Fitting a helical minibinder to a bacterial protein-tyrosine-phosphatase

The site on this gammaproteobacterial protein-tyrosine-phosphatase posed a problem of mixed chemistry. Aromatic side chains lay among basic ones, and much of the surface was made of loops. A binder had to cover the nonpolar parts while giving charges and backbone groups some compensation for the water they lost.

Target sequence: MFKRILFVCTGNICRSAMAEGMLRAQLDDSFEVASAGIGALIGHPADEHAREILAGQGIDIAAHRARQATTQVLRWADLVLCMEKHHVEEVHRIDPTSRGKTFLVGHWQDRYEVPDPYRQGREAFVQTLGELTDTLATWLPKLR

Starting binder, 75 residues: QMTKEEYKKIIKDHFAEYEKAVAENEELLEKAEEIMENYMEGFRENYNDPDMVELFIDSIEDDLEELKEELKELQ

Folding the sequences together gives this model.
């Protein structure tokens, strides 16, 4: 059973940080949800828009700090969910044994890639919230 | 519940036709065998959910599609 779920994007301050908070809020405490970046802004909090938009949903990610997707982080995960195809490719390069457990978050939506909202204003983050809401809904029945 | 032997068999069965097709091409054969080994090292005992087995198979089929595209480019 998949209990440790890792979201991966580039910087780990926007998409993957949001997805982590959103999924954690929908799962019980037996699940461990985390996130990382393939080019992480290590130590940075989540983007201000991401924090504000999720706070409006009752989800608090103020404690999030970006971290790098290292071999150790990837091996911790039972399931790795990436925002874009090139993230999947980089995860495979960092840890070849991640094959078979690494997928696009949009896998069930014809491998939809969630666009990077970074530096595109609040409306881009609202769009990201909607897209992550939809993609995570496709995963929840398979996790529970 | 999938056993380790069933897991390995799925991998081997999916790659078998490709390996025969590239048997005379050392580089392509080595690439396929490396990918297979990476899958075998990633064995999970809890692949008893049909949807999770489907994901595993989807991953293998995606890799094979890329390998087949590479082979097609050489022909």
């Amino acid at each position: 059973m998949f209990k440790r779920i890792l979201f991966v994007c580039t910087g780990n301050i926007c998409r993957s940080a949001m997805a982590e908070g959103m999924l954690r809020a929908q799962l019980d405490d037996s699940f461990e949800v985390a996130s990382a970046g393939i080019g992480a802004l290590i130590g940075h909090p989540a983007d201000e828009h991401a924090r504000e938009i999720l706070a409006g949903q009752g989800i608090d990610i103020a404690a999030h700090r970006a971290r790098q997707a290292t071999t150790q982080v990837l091996r911790w995960a039972d399931l790795v969910l990436c925002m874009e195809k090139h993230h999947v490719e980089e995860v495979h390069r960092i840890d070849p044994t991640s094959r078979g457990k690494t997928f696009l978050v949009g896998h069930w939506q014809d491998r939809y890639e969630v666009p990077d909202p970074y530096r595109q204003g609040r409306e881009a983050f609202v769009q990201t919230l909607g897209e992550l809401t939809d993609t995570l809904a496709t995963w929840l029945p398979k996790l529970r | 519940q999938m056993t380790k032997e069933e897991y390995k068999k799925i991998i081997k069965d999916h790659f078998a036709e490709y390996e025969k097709a590239v048997a005379e091409n050392e580089e392509l054969l080595e690439k396929a065998e490396e990918i297979m080994e990476n899958y075998m090292e990633g064995f999970r005992e809890n692949y008893n959910d049909p949807d999770m087995v489907e994901l595993f198979i989807d991953s293998i089929e995606d890799d094979l599609e890329e390998l087949k595209e590479e082979l097609k480019e050489l022909q």

In the starting model, binder I35 and Y39, on helix 2, rested against target R99 and G100. On helix 3, binder M52, L55 and S59 covered a largely aromatic patch that included target F2, F103, H107, W108 and W139. Binder D51, D62 and D63 formed salt bridges with target K142, R111 and R99, respectively.

All structures and binding effects described here were computed, and would have to be confirmed by experiment. Each trial made one mutation in the best binder so far, called the parent.

Trial 1. E41S left predicted binding about the same. Neither the glutamate nor the serine at this helix 2 position made steady contact with the target, so shortening the side chain and removing its charge had little to act on. The starting design remained the parent.

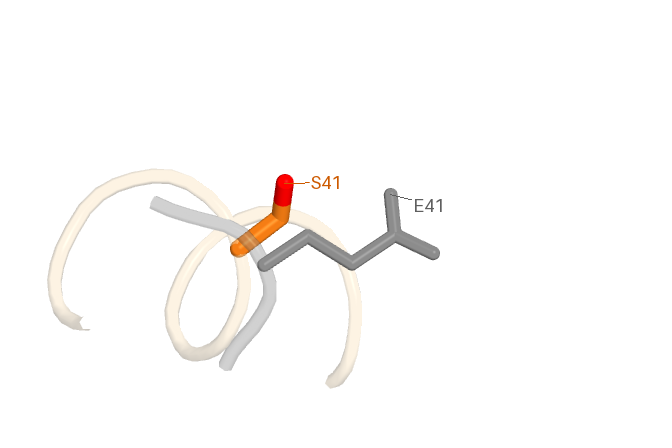
E41S, with no target residue near enough to draw; throughout the close-ups, the old side chain is gray, the new one orange and target residues blue. Only one of the repeated predictions is pictured each time, with dashes for its possible hydrogen bonds; a bond that most other predictions lack is treated as absent in the text.

Trial 2. N46F had a positive predicted effect. The asparagine on helix 2 had no lasting contact with the target, whereas the phenylalanine packed against target F2 and K142. An aromatic ring can cover both another ring and the hydrocarbon stem of a lysine, which probably explained the gain. Elsewhere, binder E66 came to rest on target R99, while binder D51 stopped packing against K142. The mutation was carried forward.

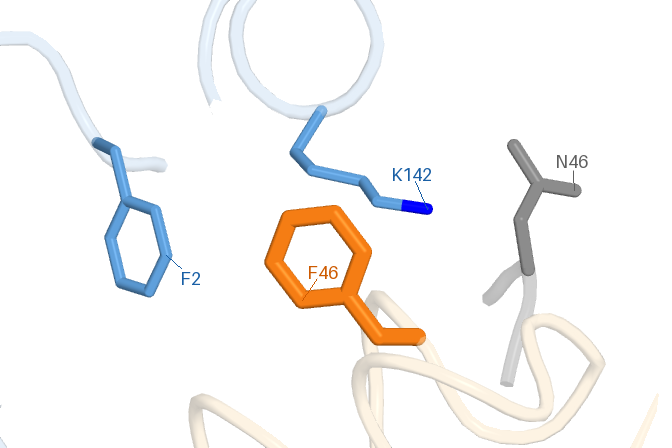
N46F with target F2 and K142, the old binder overlaid on the new pose.

Trial 3. With G42W, predicted binding was much weaker. The glycine on helix 2 had only grazed target M1. Tryptophan reached target F2, L79, K101 and F103 and hydrogen-bonded to the backbone of G100. These additions looked favorable and did not account for the result, although a large ring wedged where the helix ran close to the target might have strained the fit. The parent was retained.

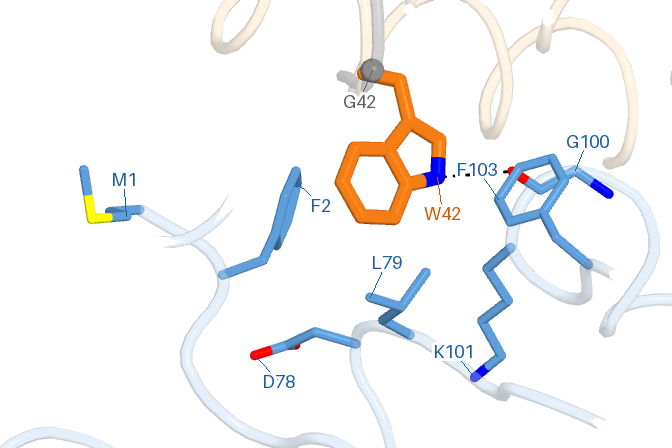
G42W among target M1, F2, D78, L79, G100, K101 and F103.

Trial 4. L55I was expected to hurt considerably and was not kept. On helix 3, isoleucine met the same target residues as leucine: F103, H107, W108 and W139. However, the backbone hydrogen bond between binder D51 and target W108 disappeared. Isoleucine branches nearer the main chain than its isomer does, so it may have seated the helix differently against these rings despite being just as hydrophobic.

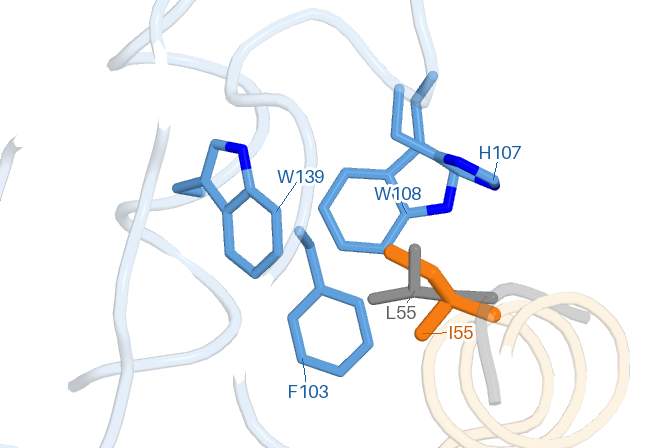
L55I with target F103, H107, W108 and W139.

Trial 5. The modelled interface deteriorated with S59V, and the parent stood. Valine, like serine, touched target F103 from helix 3, but the binder shifted. Binder N38 lost its hydrogen bonds to the backbone of target T97 and R99, binder E34 left T97, and binder R44 approached the like charge of target K101. New packing of binder N38 on target P96 and binder Y39 on target R99 apparently did not compensate. The extra bulk may have pushed the binder out of position.

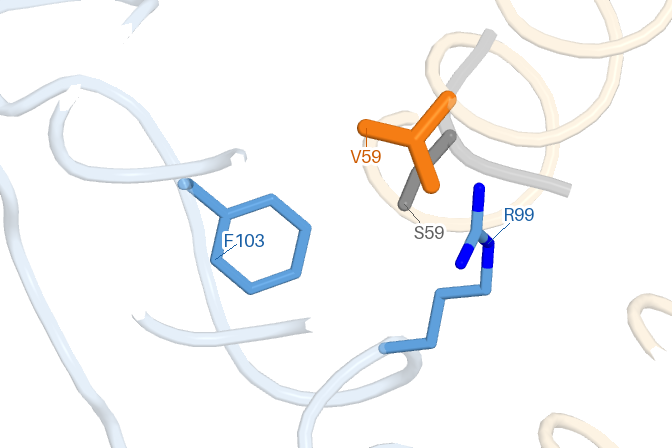
S59V with target R99 and F103.

Trial 6. The G42V variant was predicted to bind far worse and was set aside. Where glycine had brushed target M1, valine made only marginal contact with target G100 and K101. Binder N38 lost its hydrogen bond to the target R99 backbone and its packing on G100, and binder F46 parted from target K142. Losses on both sides of the mutation suggested that valine held helix 2 away from the surface.

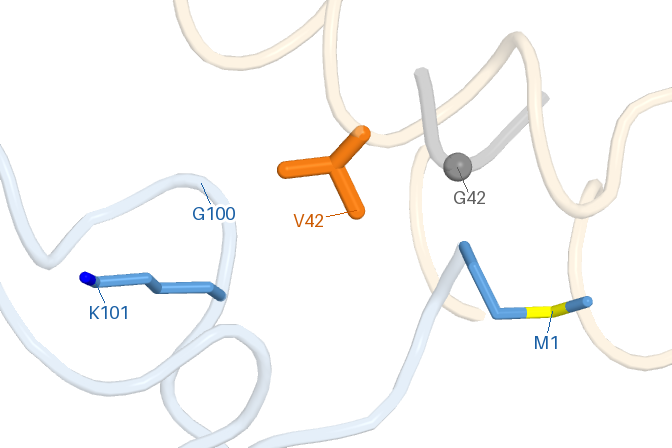
G42V near target M1, G100 and K101.

Trial 7. G42Y had a strongly negative predicted effect, leaving the parent in place. The model could not place this variant on the target with confidence, so no new contacts could be set against the glycine's faint touch on target M1. Crowding by the ring was plausible, given the results with tryptophan and valine, but remained an inference.

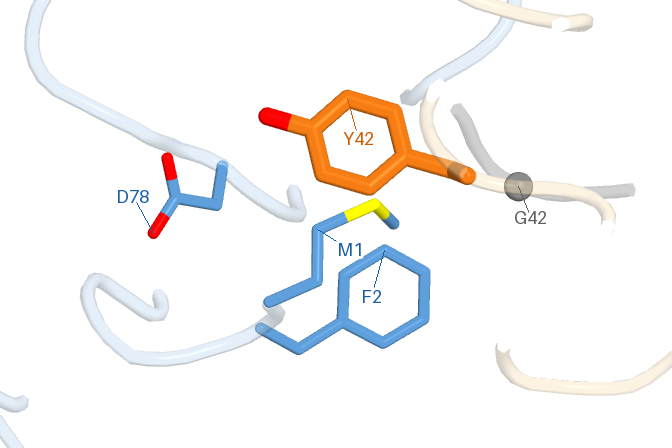
G42Y with target M1, F2 and D78, the variant overlaid on the earlier design's pose.

Trial 8. E45K was expected to help, and the variant became the parent. The glutamate on helix 2 had packed against target M1 and hydrogen-bonded to its backbone. Lysine instead lay against target F2, whose ring may have suited its long hydrocarbon stem. Binder K31 also gained contact with target T97 and binder E34 formed a salt bridge with target R75, while binder L55 lost touch with target W139. The benefit could therefore have come partly from adjustments farther along the helix.

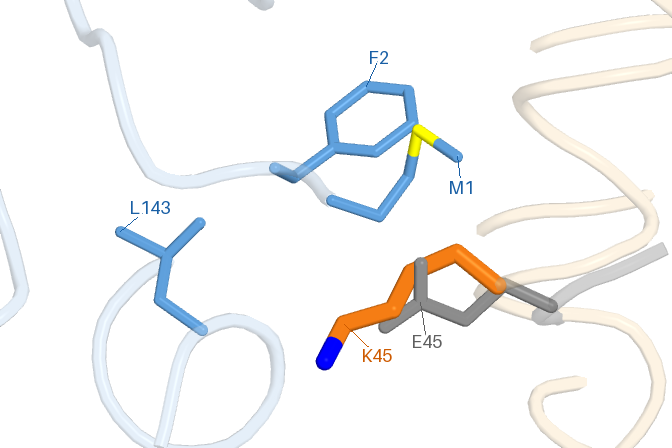
E45K with target M1, F2 and L143.

Trial 9. N38S made predicted binding much weaker and was dropped. From helix 2, the asparagine had hydrogen-bonded to the backbone of target T97 and R99 and packed on G100. Serine merely skimmed this loop, and the binder moved. Binder K31 and E34 lost their hold on target T97, and the E34 salt bridge to target R75 broke. Binder L55 regained target W139 and binder D62 paired with target R111, but these gains seemed a poor exchange for an amide able to bridge the loop's backbone.

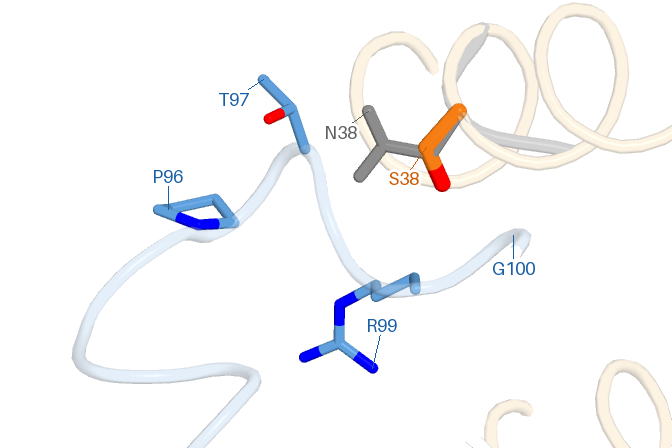
N38S with target P96, T97, R99 and G100, the old binder overlaid on the new pose.

Trial 10. With E34I, the modelled interface improved. The glutamate on helix 2 had packed on target T97 and formed a salt bridge with target R75; isoleucine kept only the packing. An exposed ion pair often contributes little because water competes for both charges, and a nonpolar side chain may have been a better cover for the threonine's methyl group. The mutation was added to the parent.

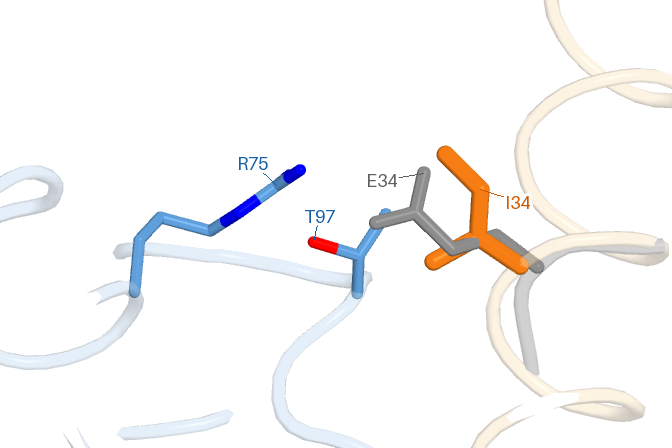
E34I with target R75 and T97.

Trial 11. The predicted effect of Y39F was strongly negative, so tyrosine stayed. Both rings packed from helix 2 onto target G100. Binder I35 gained contact with target P96, while the backbone hydrogen bond between binder D51 and target W108 was lost. The hydroxyl was the only group removed, yet it had shown no hydrogen bond to the target, and the contacts left the size of the penalty unexplained.

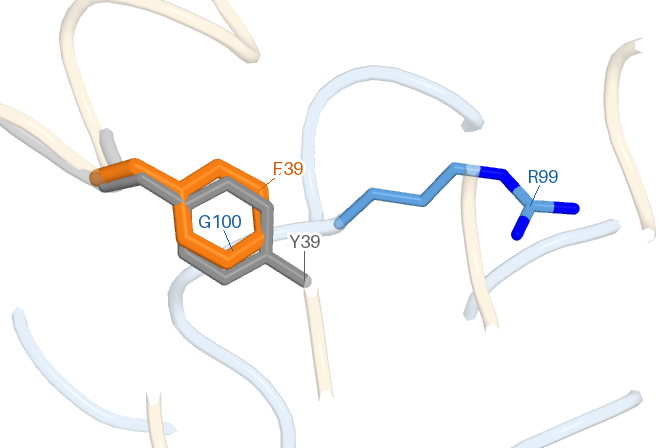
Y39F with target R99 and G100.

Trial 12. N38S, now made in the parent carrying I34, was predicted to bind far worse and was not adopted. Serine touched target T97 and hydrogen-bonded to its backbone, but lacked the asparagine's links to R99 and G100. Binder K31, K45 and F46 lost packing on target T97, M1 and K142, respectively. Binder Y39 gained contact with target R99, and binder K45 and D62 formed salt bridges with target D78 and R111. As in trial 9, serine appeared too short to secure the loop.

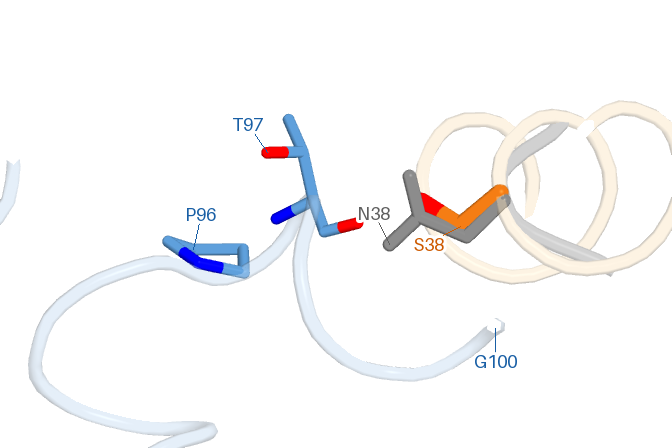
N38S with target P96, T97 and G100, the old binder overlaid on the new pose.

Trial 13. E73A had an essentially neutral predicted effect, and the parent was unchanged. Near the end of helix 3, neither glutamate nor alanine engaged the target consistently. Binder S59 lost contact with target F103, and the backbone hydrogen bond from binder D51 to target W108 vanished. That bond could thus be lost without an evident penalty, which cautioned against blaming it alone in other trials.

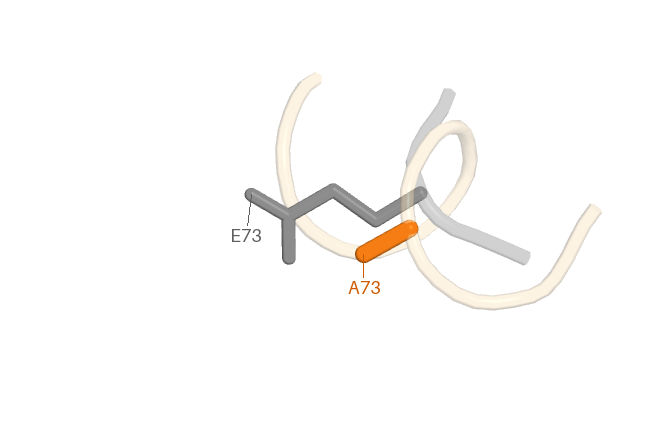
E73A, with no target residue near enough to draw.

Trial 14. G42S was expected to hurt badly and was not carried forward. In this parent the glycine lightly touched target F2. Serine added a hydrogen bond to the backbone of target G100, but binder K45 came off F2, binder D49 lost its salt bridge with target K142, and binder D51 lost its backbone bond to target W108. Small, branched and aromatic replacements had all fared poorly, suggesting that the close approach of helix 2 left little room for any side chain here.

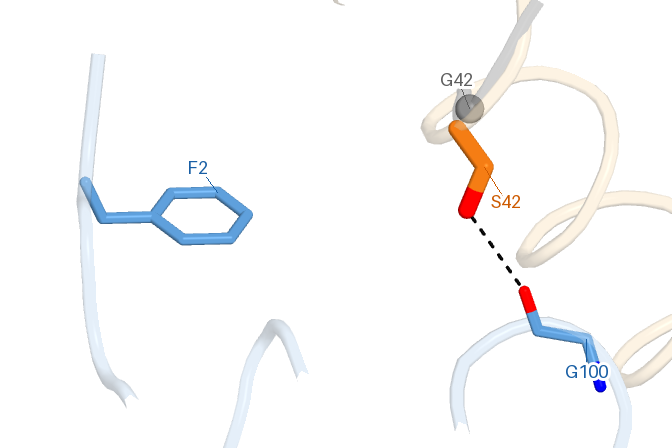
G42S with target F2 and G100.

Trial 15. Under L55Q, the modelled interface deteriorated sharply, and leucine was retained. Glutamine hydrogen-bonded to target H107 and still touched W108, but gave up the leucine's packing on F103, H107 and W139. Binder M52 also left W139, and binder D51 lost both its backbone bond to W108 and its salt bridge with target K142. A polar amide was probably a poor filler for this aromatic patch. Together with the isoleucine result, this suggested that both shape and hydrophobicity mattered.

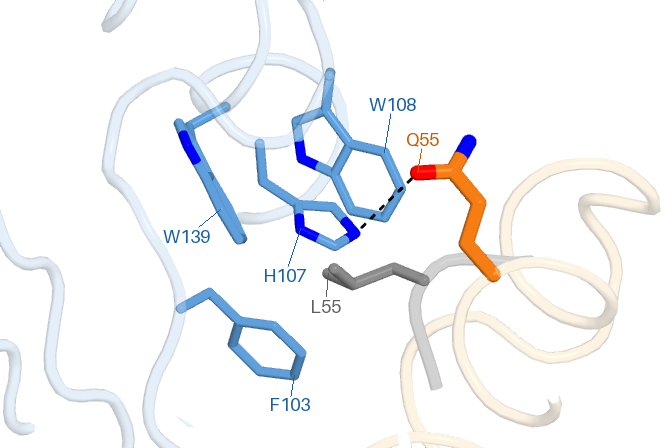
L55Q with target F103, H107, W108 and W139.

Trial 16. Predicted binding was little changed by E41I, which was not adopted. Glutamate and isoleucine each just brushed target F2. The contacts of binder K45, D51 and D58 with target M1, W108 and R111, respectively, were lost at no apparent cost. As with serine in trial 1, the position seemed too peripheral for its chemistry to matter much.

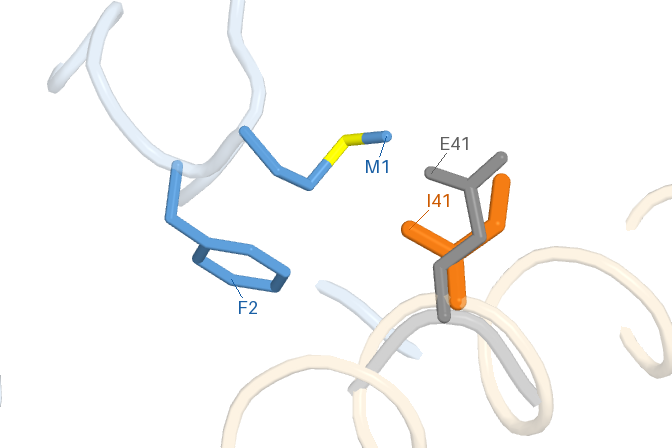
E41I near target M1 and F2.

The best design was the one reached in trial 10, carrying E34I+E45K+N46F. It was predicted to bind far better than the starting design, and its interface was modelled with confidence.

Final binder: QMTKEEYKKIIKDHFAEYEKAVAENEELLEKAEIIMENYMEGFRKFYNDPDMVELFIDSIEDDLEELKEELKELQ

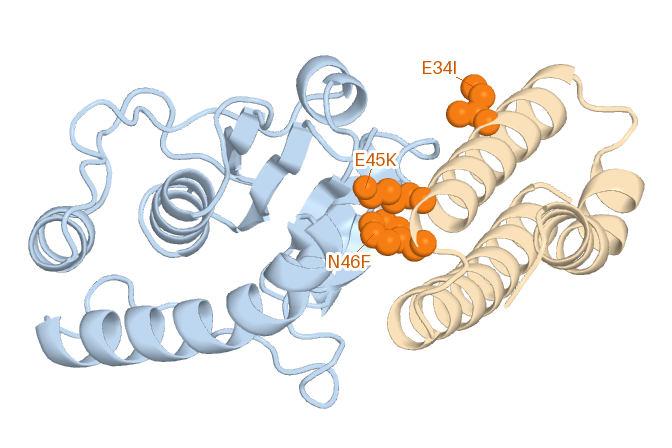
The final complex, with the target in pale blue, the binder in pale orange and the side chains that differ from the start as orange spheres.

Along the target loop from T97 to G100, the predictions favored a nonpolar isoleucine at binder position 34, an asparagine at 38 to bond with the backbone, and tyrosine over phenylalanine at 39. Farther along helix 2, they favored glycine at 42, followed by lysine at 45 and an aromatic ring at 46 to cover target F2. On helix 3, they favored leucine at 55 against target F103, H107, W108 and W139, with a small serine nearby at 59.

Acidic binder residues bordered this core in the final model: D49 and D51 paired with target K142, D58 with R111, and D63, E66 and E70 with R99. They complemented the target's charges, although none was tested by mutation. Binder positions 41 and 73 were indifferent to the replacements tried.

The predictions argued against adding a side chain at 42, shortening 38, removing the hydroxyl at 39, placing β-branched residues at 55 or 59, and making 55 polar. Overall, they favored extra nonpolar packing on target F2 and T97, provided that the binder kept its close fit to the loop backbone and the aromatic patch.